# Mutating a minibinder against a Cthe-2314-like HEPN domain protein

The target, a Cthe-2314-like HEPN domain-containing protein from Flavobacteriales: MFEKFRLNKARKKVKKAINDNLISSQESIEQMSKILRDFNGYKYHKHDNFLNLCIFSDVVNIDLTIMLERIRLSERNSEKKLYARVLATVIIDYLENINTLIGRDCLKELTENKMSEFASEFKAINKKFSNFRKENEKQLRDIRNNTIAHKSKNALILTDKIENIDVEEIYNFGMQLQEYSTEFTNLSTKIIYYIVDYMKEGRKL

The starting 77-residue minibinder: MIKKLIKKADKIVEEYEEYGDEEDYFIVWQIRLIAAVIIRLGSTADFDEEEIEDAKKKLKELSKELKKIIKKLKKKK

Here is the predicted structure of the unmutated complex.
């Protein structure tokens, strides 16, 4: 009796924390999207790649948070398998893009804007994404390509691929990627704050 | 609490946008960037309360400055 009551209270607290995190992430996207649209309208492009990456990261964090919650709360095996297939797709699509966004696009932009002091931290996070990709991309890409994006027309192959998904392993991949995404959020928040002070120097008033 | 502070700042920015003065758009961008900082700091498990309070202080200062600019623009009309 008390154990069931404690479990229900814990689930309610976790659900509230998830909802608050999702609301905050969406509000962050709204603020940065307004800024990026304003920059484009005024042809101010100094921070385009960095802000694009921040918004991209916030979107992926929302997707990860939702999919991790869905797997955790699912009781049916078929729901767990579906959410794991979607989570694998979110992870591999993110990994396929993030190294270029950080390494080529944002590092060059930081240097050009005299923000080189953040470069080593960016490289360290990019290495974490790169190592995680190198370790796991074949497995994740196989799941996406055979069960979501291009579903195998051979029904035995399709059902075998779905059944062989290790839901707990994919869940743990999502948790690890969320940890790296949080590290990026913390670093990028420092950089956004630095940009606020930088713009004080650029004001004509 | 954080949501209310950001809504206040958004309201001041909306009032400013009615006057369309391009030279003060850096302060609008600063307000929106610092709002994003506050949101992101408030949503992490490892947030530093001193950093959040510093960011809130900066948002309030920028908002007051924008209010003064709005008053100036109203006098010119």
């Amino acid at each position: 009796m008390f154990e069931k009551f404690r479990l229900n209270k814990a689930r309610k607290k976790v659900k509230k924390a998830i909802n608050d995190n999702l609301i905050s992430s969406q509000e962050s996207i709204e603020q940065m999207s307004k800024i990026l649209r304003d920059f484009n309208g005024y042809k101010y492009h100094k921070h385009d790649n960095f802000l694009n990456l921040c918004i991209f990261s916030d979107v992926v964090n929302i997707d990860l948070t939702i999919m991790l919650e869905r797997i955790r709360l699912s009781e049916r095996n078929s729901e767990k398998k579906l959410y794991a297939r979607v989570l694998a797709t979110v992870i591999i699509d993110y990994l396929e893009n993030i190294n270029t966004l950080i390494g080529r696009d944002c590092l060059k932009e930081l240097t050009e804007n005299k923000m080189s002091e953040f470069a080593s931290e960016f490289k360290a996070i990019n290495k974490k994404f790169s190592n995680f990709r190198k370790e796991n991309e074949k497995q994740l890409r196989d799941i996406r390509n055979n069960t979501i994006a291009h579903k195998s027309k051979n029904a035995l192959i399709l059902t075998d691929k779905i059944e062989n998904i290790d839901v707990e392993e994919i869940y743990n991949f999502g948790m690890q990627l969320q940890e790296y995404s949080t590290e990026f959020t913390n670093l990028s928040t420092k950089i956004i704050y630095y940009i606020v002070d930088y713009m004080k120097e650029g004001r004509k008033l | 609490m954080i949501k209310k502070l950001i809504k206040k700042a958004d309201k001041i920015v909306e009032e400013y946008e009615e006057y369309g003065d391009e030279e003060d758009y850096f302060i609008v961008w600063q307000i929106r960037l610092i709002a994003a900082v506050i949101i992101r700091l408030g949503s992490t498990a490892d947030f530093d309360e001193e950093e959040i309070e510093d960011a809130k202080k900066k948002l309030k200062e920028l908002s007051k400055e924008l209010k003064k600019i709005i008053k100036k623009l109203k006098k010119k009309k």

The site was largely helical, with nonpolar target residues (Ile35, Phe39, Ile192, Val196, Met199) among tyrosines and charged groups (Lys34, Asp38, Asp58, Asp197, Arg203). The binder met it mainly through its second helix. All structures and binding effects here are computational predictions, with no experimental measurements behind them. Each mutant was made from, and compared with, the best binder so far, called the template.

1. Ala36→Asp, in helix 2, was computed to be neutral. Alanine had only grazed target Gln31 and Met32, whereas aspartate hydrogen-bonded to target Ser28 and rested against Met32. Binder Asp10 and Ala35 lost contact with target Gln31, perhaps offsetting the gain. The template was unchanged.

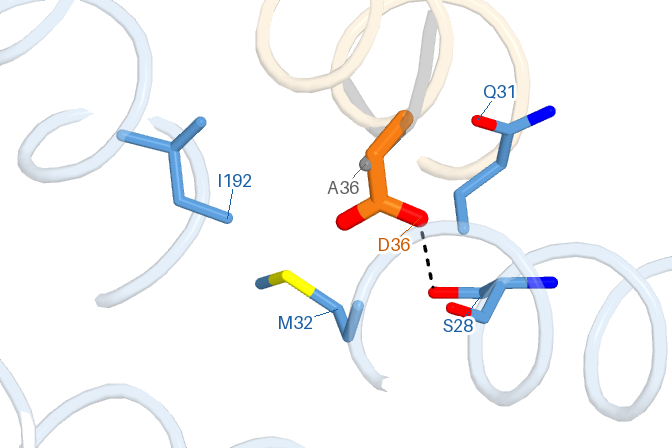
Ala36→Asp near target Ser28, Gln31 and Met32, with the old side chain gray, the new one orange and target residues blue. Only one of the repeated predictions is pictured each time, with dashes for its possible hydrogen bonds; the description keeps to bonds found in a majority of the models.

2. Thr44→Asn with Lys58→Tyr was computed to be favorable. In the loop, Asn44 turned a marginal contact with target Asn186 into a hydrogen bond. In helix 3, Tyr58 replaced a salt bridge to target Asp197 with a hydrogen bond and extended its packing from Tyr193 to Val196. A ring with a polar tip plausibly suited this mixed surface, though neither mutation was tested alone. Both entered the template.

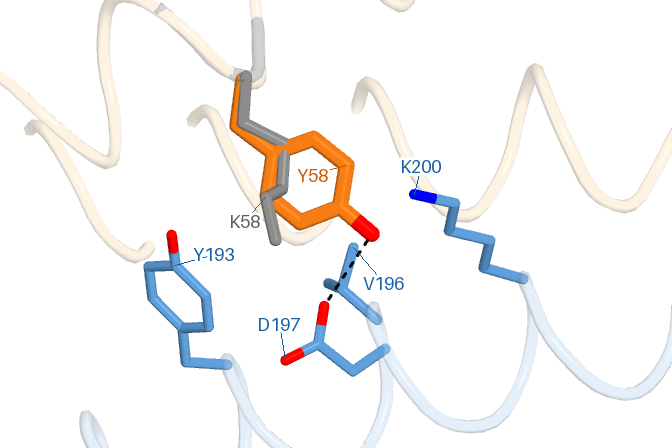
Lys58→Tyr beside target Tyr193, Val196 and Asp197.

3. The pair Trp29→Arg and Phe47→Ser was computed to be unfavorable and was discarded. In helix 2, tryptophan had lain against target Asp38, Phe39, Tyr42, Tyr44 and Met199; arginine lost Asp38 and Tyr42. It probably filled this aromatic patch less well. Loop position 47 made no steady target contact in either form, but an effect on the binder's fold could not be excluded.

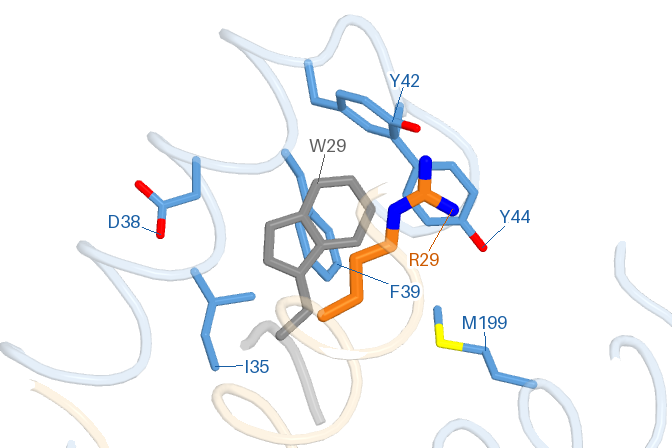
Trp29→Arg among target Asp38, Phe39, Tyr42, Tyr44 and Met199.

4. Ile39→Tyr had no appreciable computed effect and was not retained. This helix 2 position kept its contacts with target Ser24, Glu27 and Ser28, and added packing on Gln31 and a backbone hydrogen bond to Ser24. The polar surface apparently accepted a ring without rewarding it.

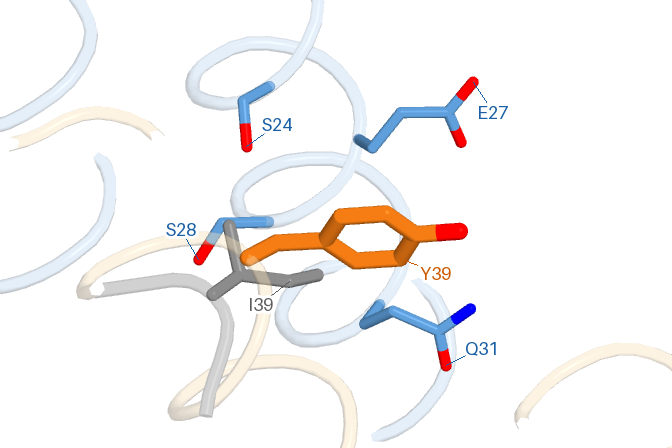
Ile39→Tyr against target Ser24, Glu27, Ser28 and Gln31.

5. Ile27→Asn was computed to be strongly unfavorable and was dropped. Isoleucine had leaned from helix 2 against target Arg203, but asparagine found no steady partner, and binder Phe26 lost target Tyr44. An arginine has a hydrocarbon stem, which a nonpolar neighbor probably covered better.

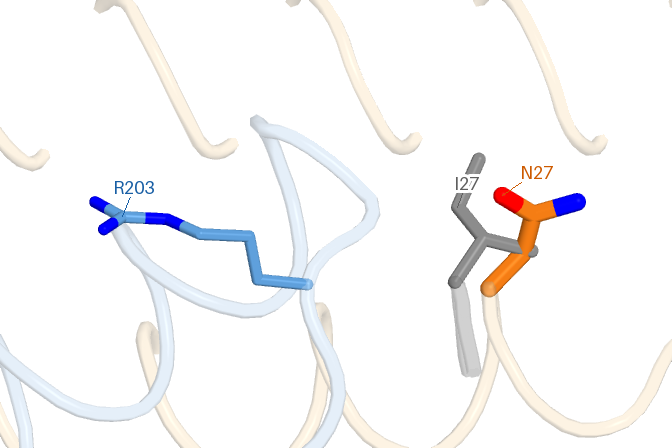
Ile27→Asn next to target Arg203.

6. For Glu22→Pro, the computed result was essentially no change, so the template stood. The loop glutamate had packed against target Tyr42 and hydrogen-bonded to it, while proline hardly reached it. That contact therefore seemed dispensable.

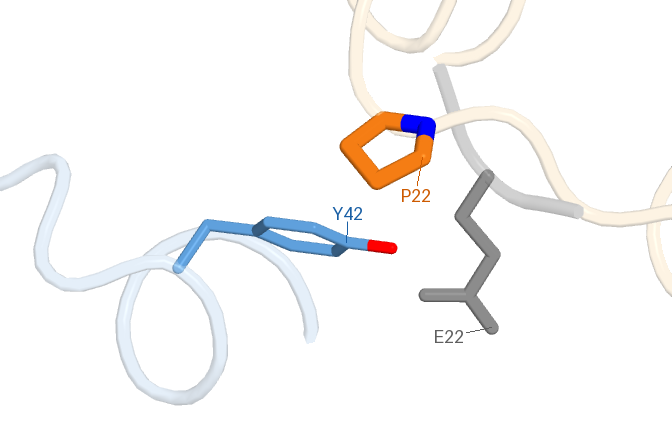
Glu22→Pro near target Tyr42.

7. Combining Glu22→Leu with Leu33→Asp was computed to be highly unfavorable, and both were rejected. No reliable binding arrangement emerged. Leu33, in helix 2, had nestled among target Ile35, Ile192, Val196 and Met199, where burying a carboxylate would be costly. Since loop position 22 had tolerated proline, Asp33 was the likelier cause.

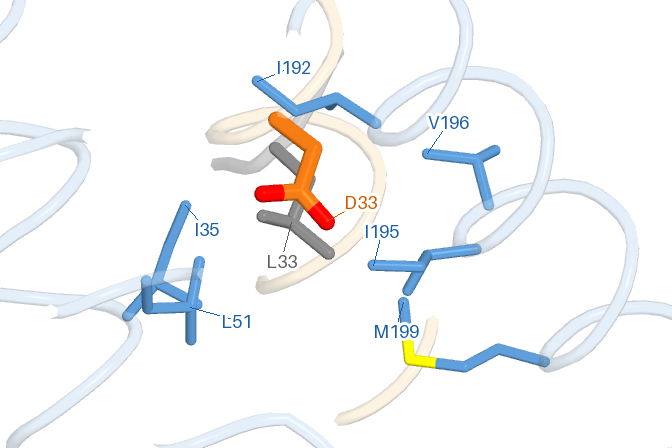
Leu33→Asp amid target Ile35, Ile192, Val196 and Met199.

8. Asp46→Asn together with Ala55→Leu was computed to be unfavorable and was not kept. Loop position 46 had no steady target partner before or after. In helix 3, Leu55 packed against target Tyr193, which alanine had only brushed. However, binder Gln30 lost its hydrogen bond to the backbone of target Val196, and binder Phe26 and Trp29 also shed contacts. The added bulk may have shifted the interface.

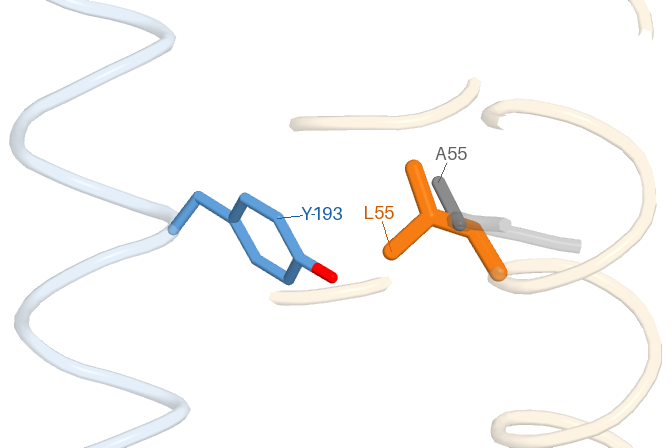
Ala55→Leu beside target Tyr193.

9. The double mutant Ile34→Val, Arg40→Ser was computed to be severely unfavorable and was abandoned. Its placement on the target became uncertain. In helix 2, Ile34 had contacted target Tyr193, while Arg40 had formed a salt bridge with target Asp58 and hydrogen bonds to Ser188, Thr189 and the Thr185 backbone. Serine's short reach probably mattered more than valine's missing carbon, but the two were not separated.

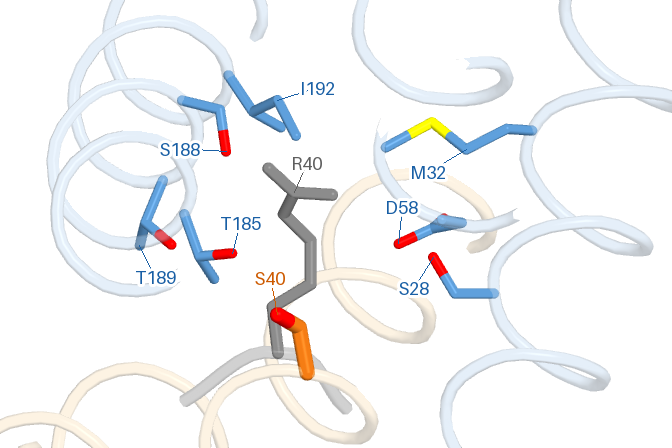
Arg40→Ser facing target Asp58, Thr185, Ser188 and Thr189.

10. Gln30→Glu with Ala35→Gln, both in helix 2, was computed to be about neutral, leaving the template as it was. Glu30 turned a hydrogen bond with target Arg203 into a salt bridge but lost target Val196, including the bond to its backbone, which a carboxylate cannot donate. These effects may have canceled. Gln35 contacted target Gln31, as alanine had.

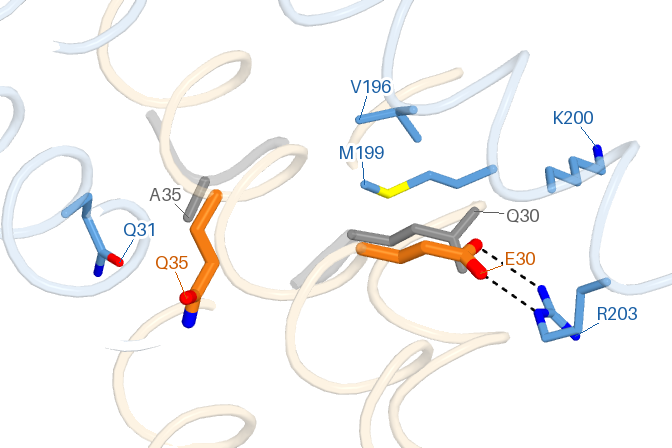
Gln30→Glu and Ala35→Gln with target Gln31, Val196, Met199 and Arg203.

11. Introducing Ala36→Arg and Ser43→Arg into helix 2 was computed to be very unfavorable, and neither was adopted. Both original residues had scarcely met the target. Arg36 hydrogen-bonded to target Ser28 and Ser188 and paired with Asp58, while Arg43 lay against target Asp20 and Ser24. These gains did not explain the outcome. Possibly Arg36 crowded binder Arg40, which already used target Asp58 and Ser188.

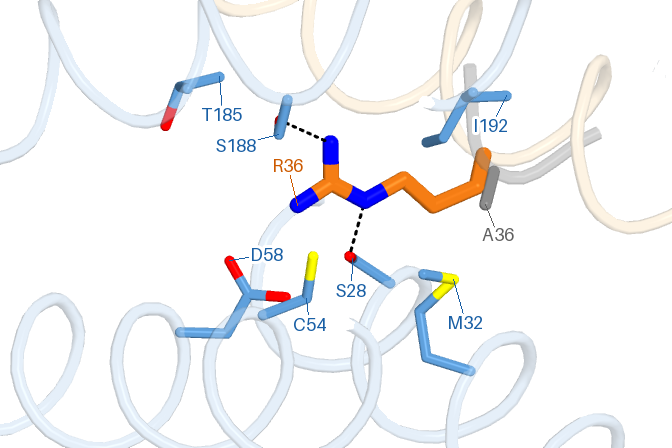
Ala36→Arg near target Ser28, Met32, Asp58 and Ser188.

12. Ile27→Asp was computed to be strongly unfavorable and was set aside. Aspartate replaced packing against target Arg203 with a salt bridge, while binder Phe26 lost target Tyr44 and Met199. Taken with the asparagine mutant, this suggested that position 27 needed nonpolar bulk more than a complementary charge.

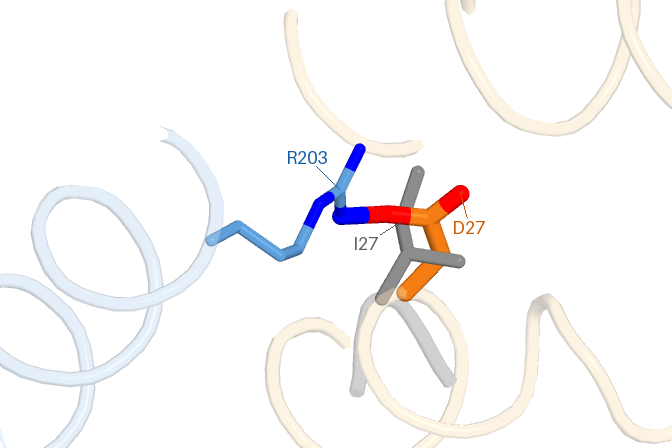
Ile27→Asp next to target Arg203.

13. Asn44→Glu plus Leu62→Tyr was computed to be markedly unfavorable, and the template was kept. Glu44 gave up the loop's hydrogen bond to target Asn186. In helix 3, position 62 merely exchanged a glancing contact with target Arg203 for one with Lys200. Binder Phe26, Trp29 and Gln30 also lost packing, but the cost could not be assigned to either mutation.

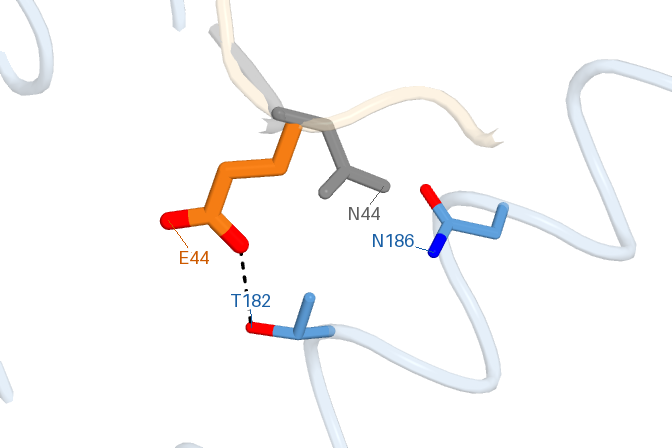
Asn44→Glu near target Thr182 and Asn186.

14. Arg32→Met, in helix 2, was computed to be favorable and joined the template. Arginine had rested against target Lys34, a like charge. Methionine packed on both Lys34 and Ile35 and made a backbone hydrogen bond with target Gln31. Removing the charge probably also helped binder Asp10 form its new salt bridge with target Lys34.

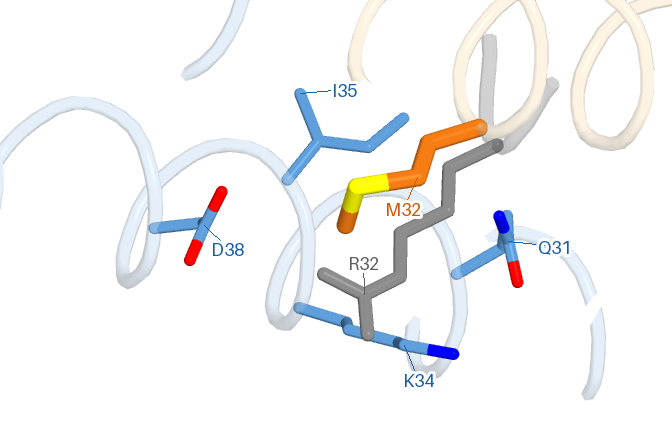
Arg32→Met among target Gln31, Lys34, Ile35 and Asp38.

15. Tyr25→Arg with Phe26→Tyr, early in helix 2, was computed to be favorable, and both were carried forward. Arg25 converted a hydrogen bond with target Asp38 into a salt bridge and added a hydrogen bond to target Tyr42. Tyr26 preserved the ring's contacts with target Tyr44, Met199, Gly202 and Arg203. Charge pairing was a plausible source of the gain, although neither mutation was isolated.

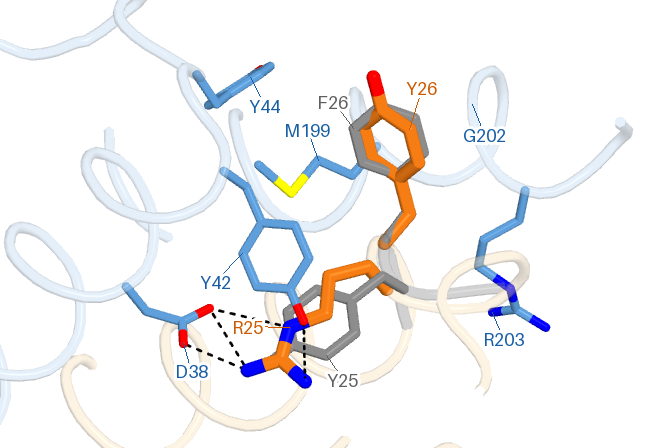
Tyr25→Arg and Phe26→Tyr with target Asp38, Tyr42, Tyr44, Met199 and Arg203.

16. Ser43→Gly made little computed difference and was not taken up. Serine, late in helix 2, had packed against target Ser24, whereas glycine only skimmed it. Binder Ile39 gained a backbone hydrogen bond to that residue, perhaps compensating.

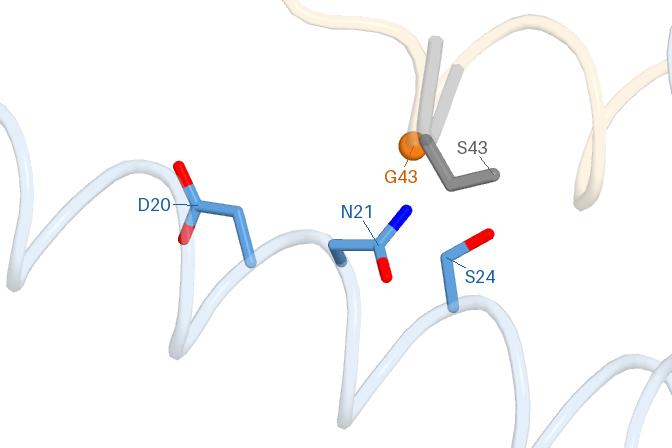
Ser43→Gly near target Asp20, Asn21 and Ser24.

17. Glu22→Ile with Trp29→Ile was computed to be highly unfavorable and was rejected. The model gave no dependable complex. Loop residue Glu22 had touched target Tyr42, while Trp29 had covered the aromatic patch and hydrogen-bonded to target Asp38. Isoleucine offers neither a broad ring nor a side-chain donor, making position 29 the likelier cause, though this was unproven.

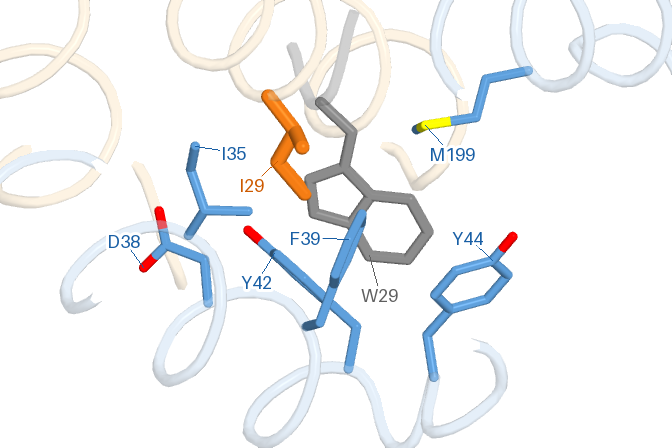
Trp29→Ile among target Asp38, Phe39, Tyr42, Tyr44 and Met199.

The best design was mutant 15, carrying Tyr25→Arg, Phe26→Tyr, Arg32→Met, Thr44→Asn and Lys58→Tyr. It was computed to be far more favorable than the start, with a confidently predicted interface.

Its sequence: MIKKLIKKADKIVEEYEEYGDEEDRYIVWQIMLIAAVIIRLGSNADFDEEEIEDAKKYLKELSKELKKIIKKLKKKK

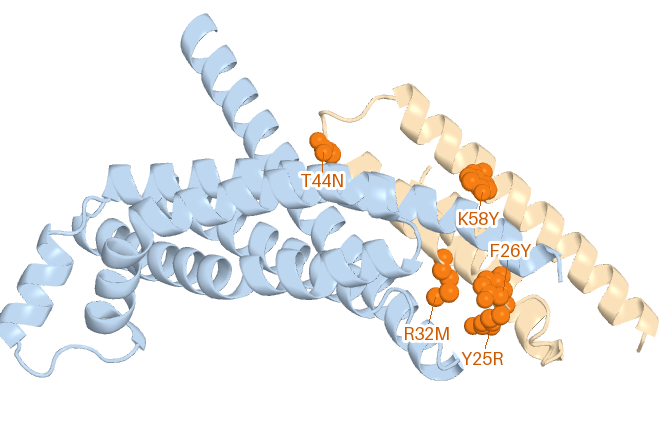
The final complex, with the target pale blue, the binder pale orange and side chains that differ from the start as orange spheres.

For this target, the predictions favored a largely nonpolar face on binder helix 2: a ring at 26, isoleucine at 27 against target Arg203, tryptophan at 29 on the aromatic patch, methionine at 32 beside target Lys34 and Ile35, and leucine at 33 in the hydrophobic center. Around that face, the best design had arginines at 25 and 40 for target Asp38 and Asp58, asparagine at 44 for target Asn186, and tyrosine at 58 over target Tyr193 and Val196.

The clearest predictions, from single mutations, argued against short polar side chains at 27 and arginine at 32. Paired mutations further cautioned against replacing Trp29, charging position 33, shortening Arg40 or adding arginines at 36 and 43. New contacts alone, even salt bridges, did not ensure better predicted binding.